The starting design is a 92-residue minibinder that sits against a bacterial D,D-heptose 1,7-bisphosphate phosphatase, pairing one of its strands with a strand of the enzyme. Every structure, gain, loss and tie described here is computed rather than measured.

Target: MRHEIKTNTMDSSAIIAKARQTQPQRVVFLDRDGVINKKLEGDYVKSYNEFEFLPGVIDAIRNIKQKGLMVIIITNQSGIGRGIMSEDDLAMVHEQMLADLKKEGVHIDAIYYCPHSPEIGCECRKPEDGLFKQALMDFNIDLKNSWMIGDELKDIAAGKKAGCKTYLLAQGELLLDVVVHC

Starting binder: MTVLESVILIRTDDGWVASAERRDLETGAGIGMVKNLARSPRGREAFAAPFPPEQLRLLREKAEEANRRGEPIVRFRFEDDRIVEIEPIERR

Modelled complex:
């Protein structure tokens, strides 16, 4: 009873810095639109009824998680900065996406998004690496052995700038066929 | 360094999904982060780590009160690491 639970284990668990320093985690970073869900040409996913998983994505996430890797989404969401959708809209899309993934027995470790319009020139919108920097503040990540998978060149540029391995997903290519090699 | 500006909590079957807006003090950029709190309310989820334990407890308490009133989505706004506004949100 004494060395089990009651005292320092909970305090040590609450001291996140120690847990972050134990073992760096390998991550598969994923773009959302065009990698996880079907991309809407010239438009934004503004509600969950506009969201459709691409084929094989759930199996791909399951494969990544079964290898002991983290899954983190890195996504540009400029519809917010353009006033086309709200932070509340995006939060509801993501909650429903996570709920459907949970029904399939899989989970995403975190989602990072940039809400700015491209004209702002921020440090977080891909091809900048600011969203990766935010993930590094929150998790102990082994970037050089982690991957960024996206469907556009800006995803690849952001991943390279952050120090990840990168893969450009071709249209129609199954994410599962790529992540088995991660 | 980042500071927390707001959090939206959405009630789920076994906890909450948090969608947080943070500002990077070096660049001034606002950055969003989404985490599922059901997995480890004390723990290893980075979102939970930015909250002082007292604020996290209050956040959960106020969100559960709102949920009991039929308001399962709540936005919290922060100034200087303090909650300054609590707003129930309607699902669209």
């Amino acid at each position: 009873m004494r060395h089990e639970i009651k005292t320092n284990t909970m305090d040590s668990s609450a001291i996140i810095a120690k847990a972050r320093q134990t073992q760096p985690q390998r991550v598969v970073f994923l773009d959302r639109d065009g990698v996880i869900n079907k991309k809407l040409e010239g438009d934004y996913v503004k509600s969950y009824n506009e969201f459709e998983f691409l084929p094989g994505v759930i199996d791909a996430i399951r494969n990544i998680k079964q290898k002991g890797l983290m899954v983190i989404i890195i996504t540009n969401q400029s519809g917010i900065g353009r006033g086309i959708m709200s932070e509340d809209d995006l939060a509801m899309v993501h909650e429903q996406m996570l709920a459907d993934l949970k029904k399939e027995g899989v989970h995403i470790d975190a989602i990072y998004y940039c809400p700015h319009s491209p004209e702002i020139g921020c440090e977080c919108r891909k091809p900048e690496d600011g969203l990766f920097k935010q993930a590094l503040m929150d998790f102990n990540i082994d970037l050089k052995n982690s991957w960024m998978i996206g469907d556009e060149l800006k995803d690849i540029a952001a991943g390279k700038k952050a120090g990840c391995k990168t893969y450009l997903l071709a249209q129609g290519e199954l994410l599962l066929d790529v992540v088995v090699h991660c | 360094m980042t500071v927390l500006e707001s959090v939206i909590l959405i009630r789920t079957d076994d906890g909450w999904v948090a969608s947080a807006e943070r500002r990077d003090l070096e660049t001034g950029a606002g950055i969003g982060m989404v985490k599922n709190l059901a997995r480890s309310p004390r723990g290893r989820e980075a979102f939970a780590a930015p909250f002082p334990p007292e604020q996290l407890r209050l956040l959960r308490e106020k969100a559960e009160e709102a949920n009991r009133r039929g308001e399962p989505i709540v936005r919290f706004r922060f100034e200087d690491d303090r909650i300054v506004e609590i707003e129930p949100i309607e699902r669209r």

In the binder's third strand, G32 and V34 form backbone hydrogen bonds with target Y113 and I111. Binder I8, I10, V17 and S19 lie against the target helix that carries A91 and E95. Salt bridges join binder R75 to target D88 and binder R91 to target E95. Each round changes the parent, meaning the best binder so far.

What does R to Y at position 92 do?

Prediction: Binding is expected to be much weaker. At the binder's tail, R92 only grazes target D89 and M92, whereas tyrosine hydrogen-bonds to the former and rests on the latter. However, the pose shifts and binder R22 loses its bonds to target Q134 and D138, which may outweigh the local gain.

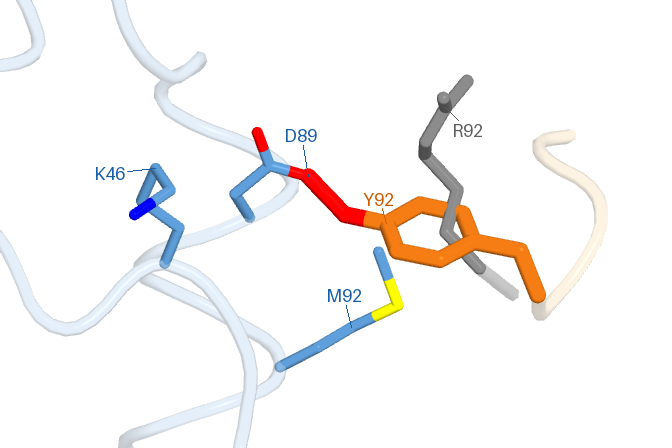
R to Y at position 92, with the old side chain gray, the new one orange, and target K46, D89 and M92 blue. Each close-up shows one of several predicted models, with close polar atoms joined by dashes; the discussion ignores those that don't recur across predictions.

What about M to G at position 1 together with R to D at position 39?

Prediction: The pair ranks better and becomes the parent. Glycine gives up a marginal contact with target M137. Loop residue R39 has no steady partner, but aspartate meets target H107 and forms a salt bridge with target K102. The pose shifts, bringing binder K35 to target D138 and binder R42 to target Q25. Neither change can be credited alone.

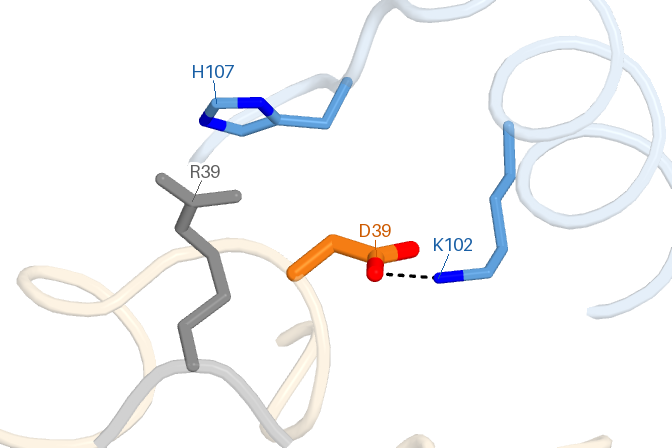
R to D at position 39 beside target K102 and H107, with the old binder laid onto the new pose.

How does I to T at position 8 fare?

Prediction: It ranks far worse. In the first strand, I8 leans on target D88 and A91, while threonine touches target E95 instead. The binder moves, and its I10 and S19 also leave A91. The smaller, polar side chain probably covers this helix poorly.

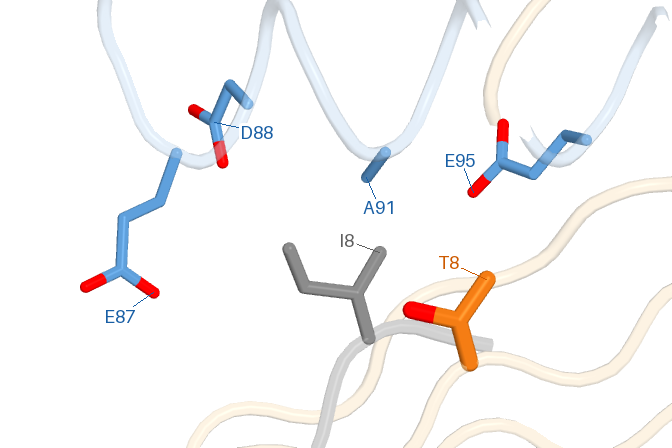
I to T at position 8, with target E87, D88, A91 and E95.

What follows from I to T at position 10?

Prediction: The change is expected to hurt badly. The parent's I10 covers target A91 and E95. With threonine, the binder cannot be placed reliably, so its contacts are unknown, though lost hydrophobic bulk is a plausible cause.

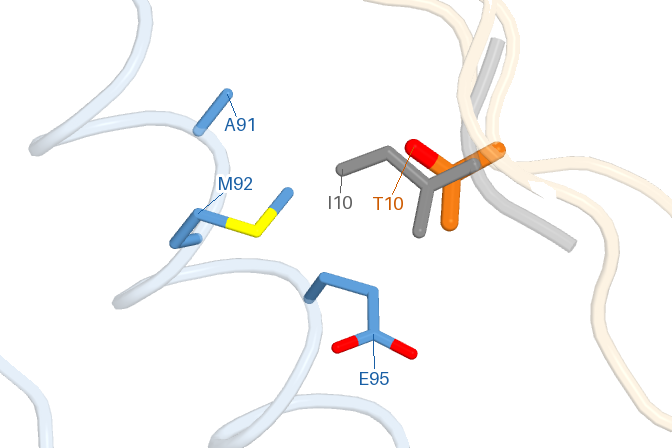
I to T at position 10, with target A91, M92 and E95.

What happens with R to S at position 75 plus D to R at position 81?

Prediction: Predicted binding is greatly reduced. Serine loses the salt bridge from the fourth strand to target D88, and the pose shifts. Loop position 81 has no steady target contact before or after. The missing bridge is a likely cause, but the changes are not tested separately.

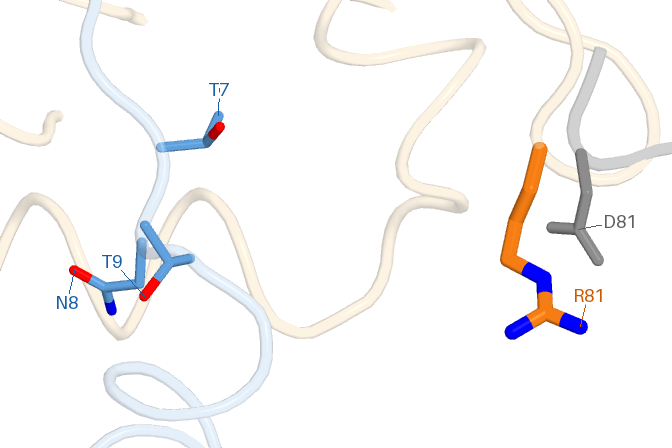
D to R at position 81, with target T7, N8 and T9.

What is the effect of L to K at position 58?

Prediction: The variant is predicted to bind far more weakly. Neither residue, in the binder's second helix, steadily touches the target. Yet the pose shifts, and binder I31, K35 and D39 lose target L131, F139 and H107, respectively. Replacing leucine with a charged residue may disturb the binder's own fold.

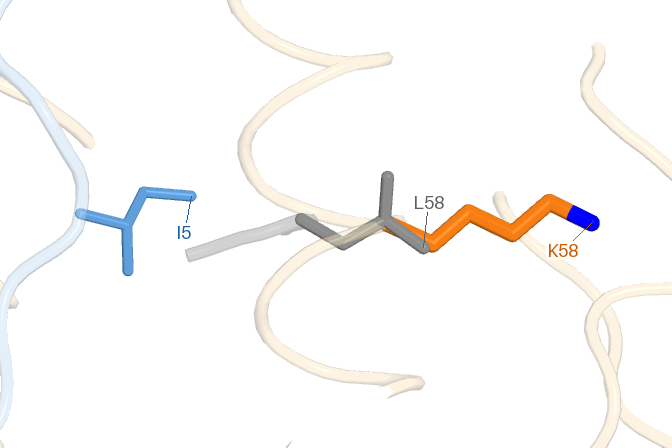
L to K at position 58, with target I5.

How does V to I at position 17 compare?

Prediction: It ranks worse. Both side chains reach from the second strand to target E95 and L98. Elsewhere, binder R42 loses its hydrogen bond to target Q25, and binder A46 leaves target F139. The extra bulk may be awkward to accommodate, although the local contacts do not show why.

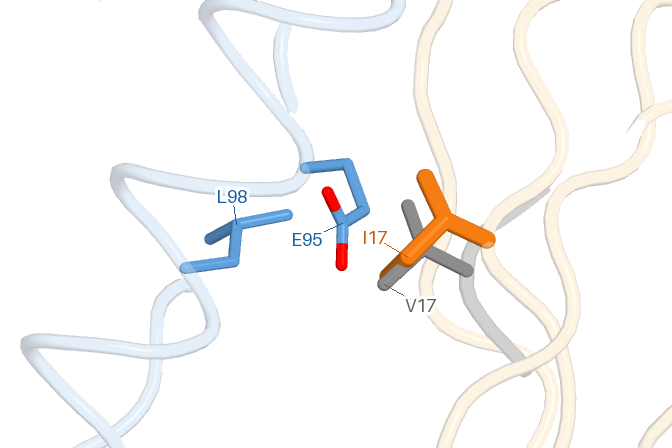
V to I at position 17, with target E95 and L98.

What does D to P at position 39 bring?

Prediction: Predicted binding falls sharply. Proline keeps none of the aspartate's contacts with target K102 and H107. The binder shifts, and its I8, V17 and S19 lose contacts along the target helix. Proline's constrained backbone may force an unsuitable loop shape.

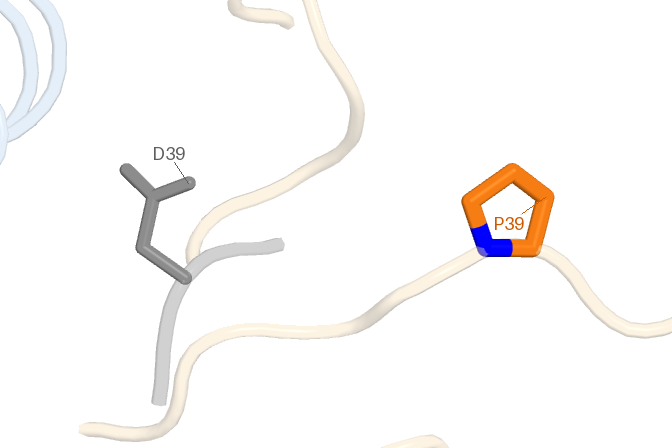
D to P at position 39, with the old binder laid onto the new pose and no target residue near enough to draw.

What about I to V at position 86?

Prediction: This change is expected to hurt. Neither side chain on the fifth strand holds a target contact, but binder K35 loses target A110, D138 and F139. The effect appears indirect, perhaps arising from looser packing within the binder.

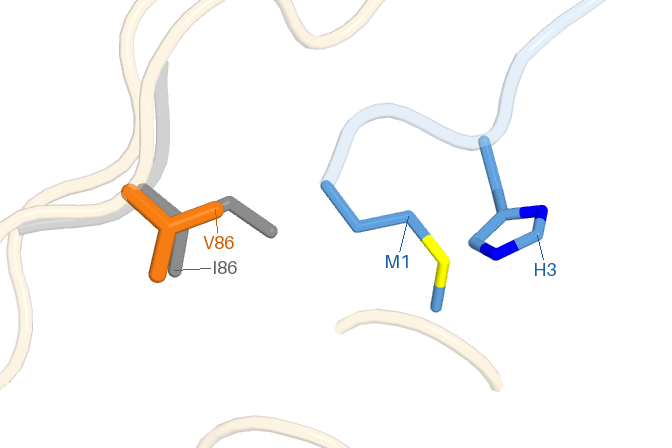
I to V at position 86, with target M1 and H3.

How does E to Q at position 21 fare?

Prediction: The variant is predicted to bind more tightly and becomes the parent. On the second strand, E21 puts a negative charge close to target E87. Glutamine, similar in size but neutral, rests against E87 and hydrogen-bonds to target Y113. Relief of repulsion and the new bond probably both contribute.

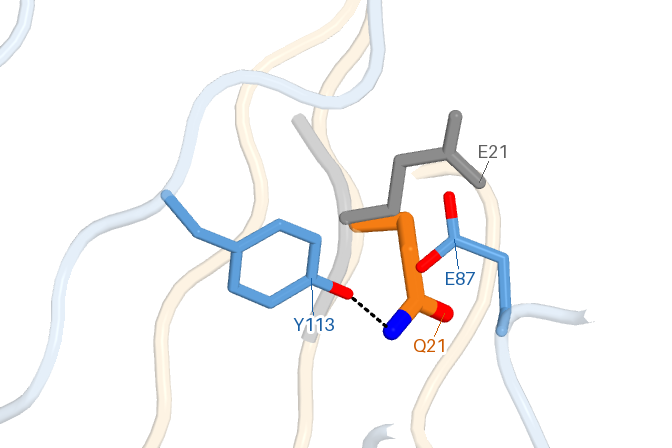
E to Q at position 21, with target E87 and Y113.

What happens with K to V at position 35?

Prediction: Predicted binding is improved, and the change is carried forward. Lysine touches target A110 and F139 and forms a salt bridge with target D138, while valine only brushes target D109 and A110. Binder R22 now pairs with D138, and binder V34 trades contact with target H94 for Y113. Valine's preference for strands may help steady the third strand.

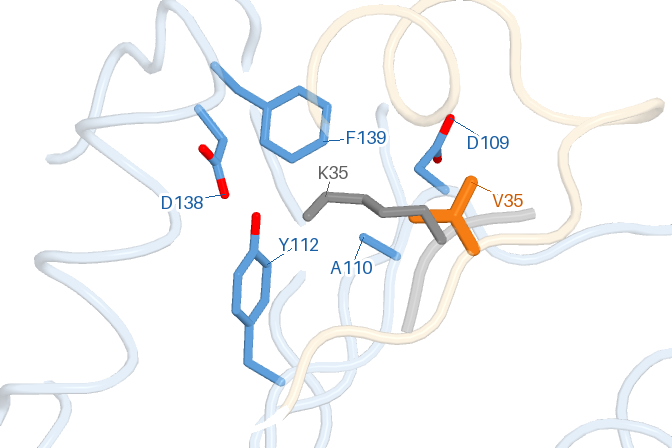
K to V at position 35, with target D109, A110, Y112, D138 and F139.

What does R to H at position 91 do?

Prediction: It ranks about level with the parent, which stays. This loop position exchanges a salt bridge to target E95 for contact with target M92, while binder T12 settles against E95. The gains and the loss may cancel.

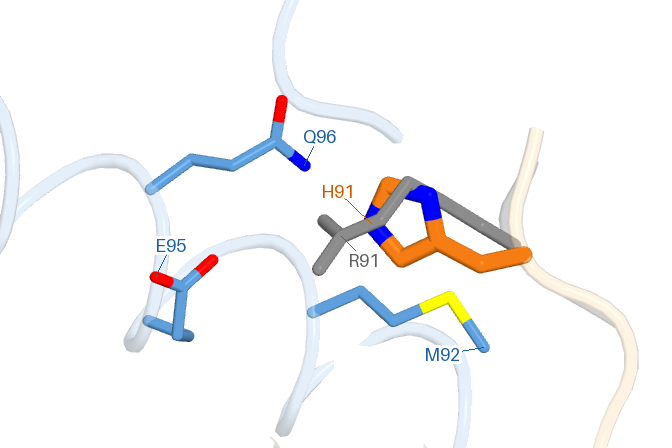
R to H at position 91, with target M92, E95 and Q96.

What follows from D to R at position 39, which restores the starting residue?

Prediction: Predicted binding is essentially unchanged, so D39 is kept. Arginine loses target H107 and still touches target K102, now as a like charge. Binder D13 gains a salt bridge to K102, possibly compensating. In this parent, the aspartate at position 39 appears dispensable.

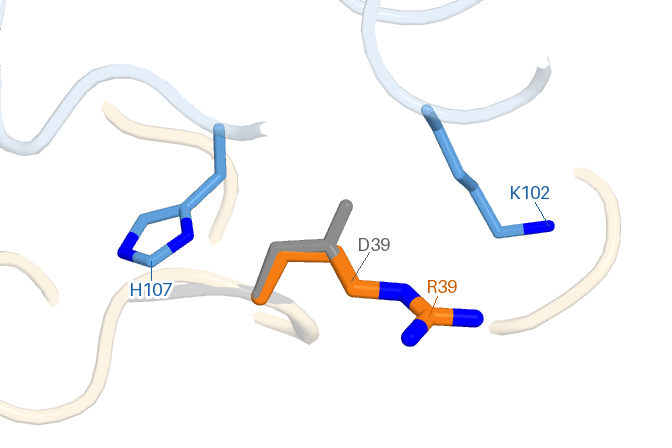
D to R at position 39, with target K102 and H107.

How do G to E at position 30 and N to D at position 36 fare together?

Prediction: The pair is expected to make little difference and is not kept. Both sit on the third strand. Position 30 retains its hydrogen bond to target H116, made through the backbone. N36 only skims target L98, whereas aspartate forms a salt bridge with target K102, yet no net benefit emerges.

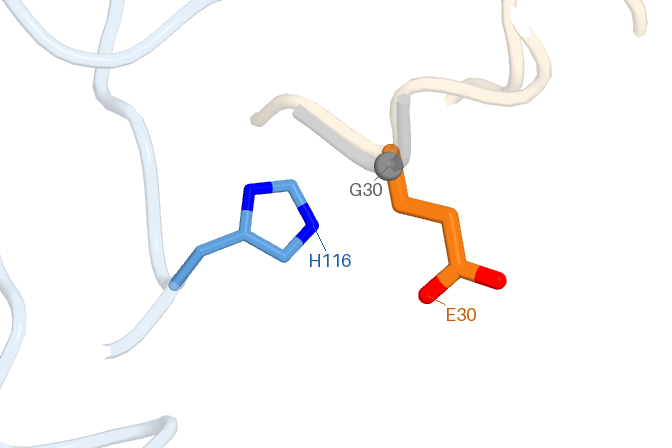
G to E at position 30, with target H116.

What is the effect of E to K at position 45?

Prediction: The variant ranks about the same, and the parent stays. Neither residue, in the binder's first helix, has a steady target partner, which probably explains why reversing the charge is tolerated.

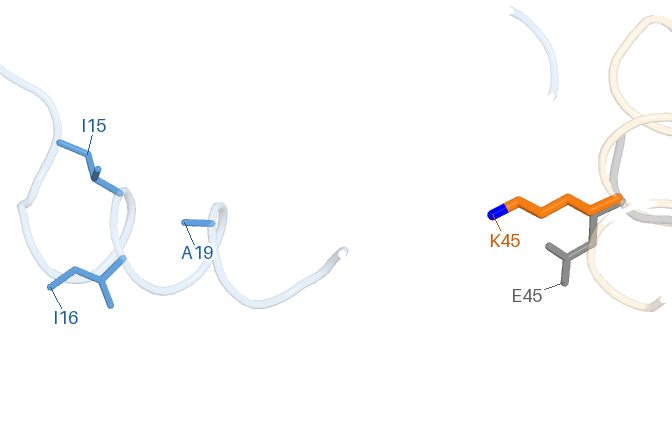
E to K at position 45, with target I15, I16 and A19.

The best design overall carries M to G at position 1, R to D at position 39, E to Q at position 21 and K to V at position 35. It ranks far better than the start, and its interface is modelled with confidence.

Final binder: GTVLESVILIRTDDGWVASAQRRDLETGAGIGMVVNLADSPRGREAFAAPFPPEQLRLLREKAEEANRRGEPIVRFRFEDDRIVEIEPIERR

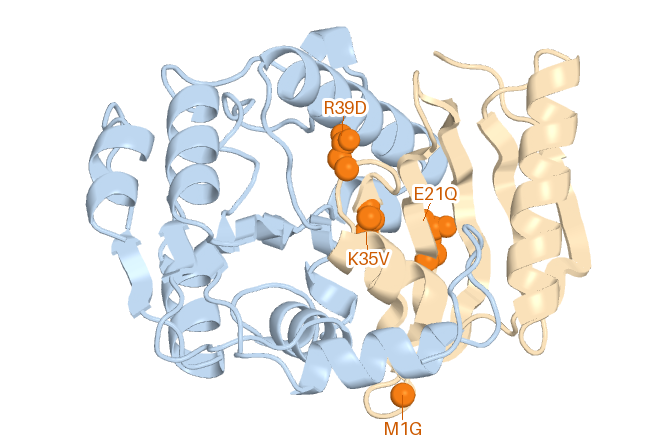
The final complex, with the target pale blue, the binder pale orange and side chains that differ from the start as orange spheres.

The predictions favor a binder that pairs G32 and V34 with the target's strand and covers the target helix around A91 with hydrophobic side chains: isoleucine over threonine at positions 8 and 10, and valine over isoleucine at 17. They favor neutral glutamine at 21 beside target E87, valine over lysine at 35, and arginine over tyrosine at 92 near target D89. Binder R75, opposite target D88, is probably worth keeping too.

Binder position 39 accepts aspartate or arginine, but the predictions disfavor proline there. They also disfavor lysine at 58 and valine at 86, where the binder's leucine and isoleucine seem to support the interface without steadily touching the target.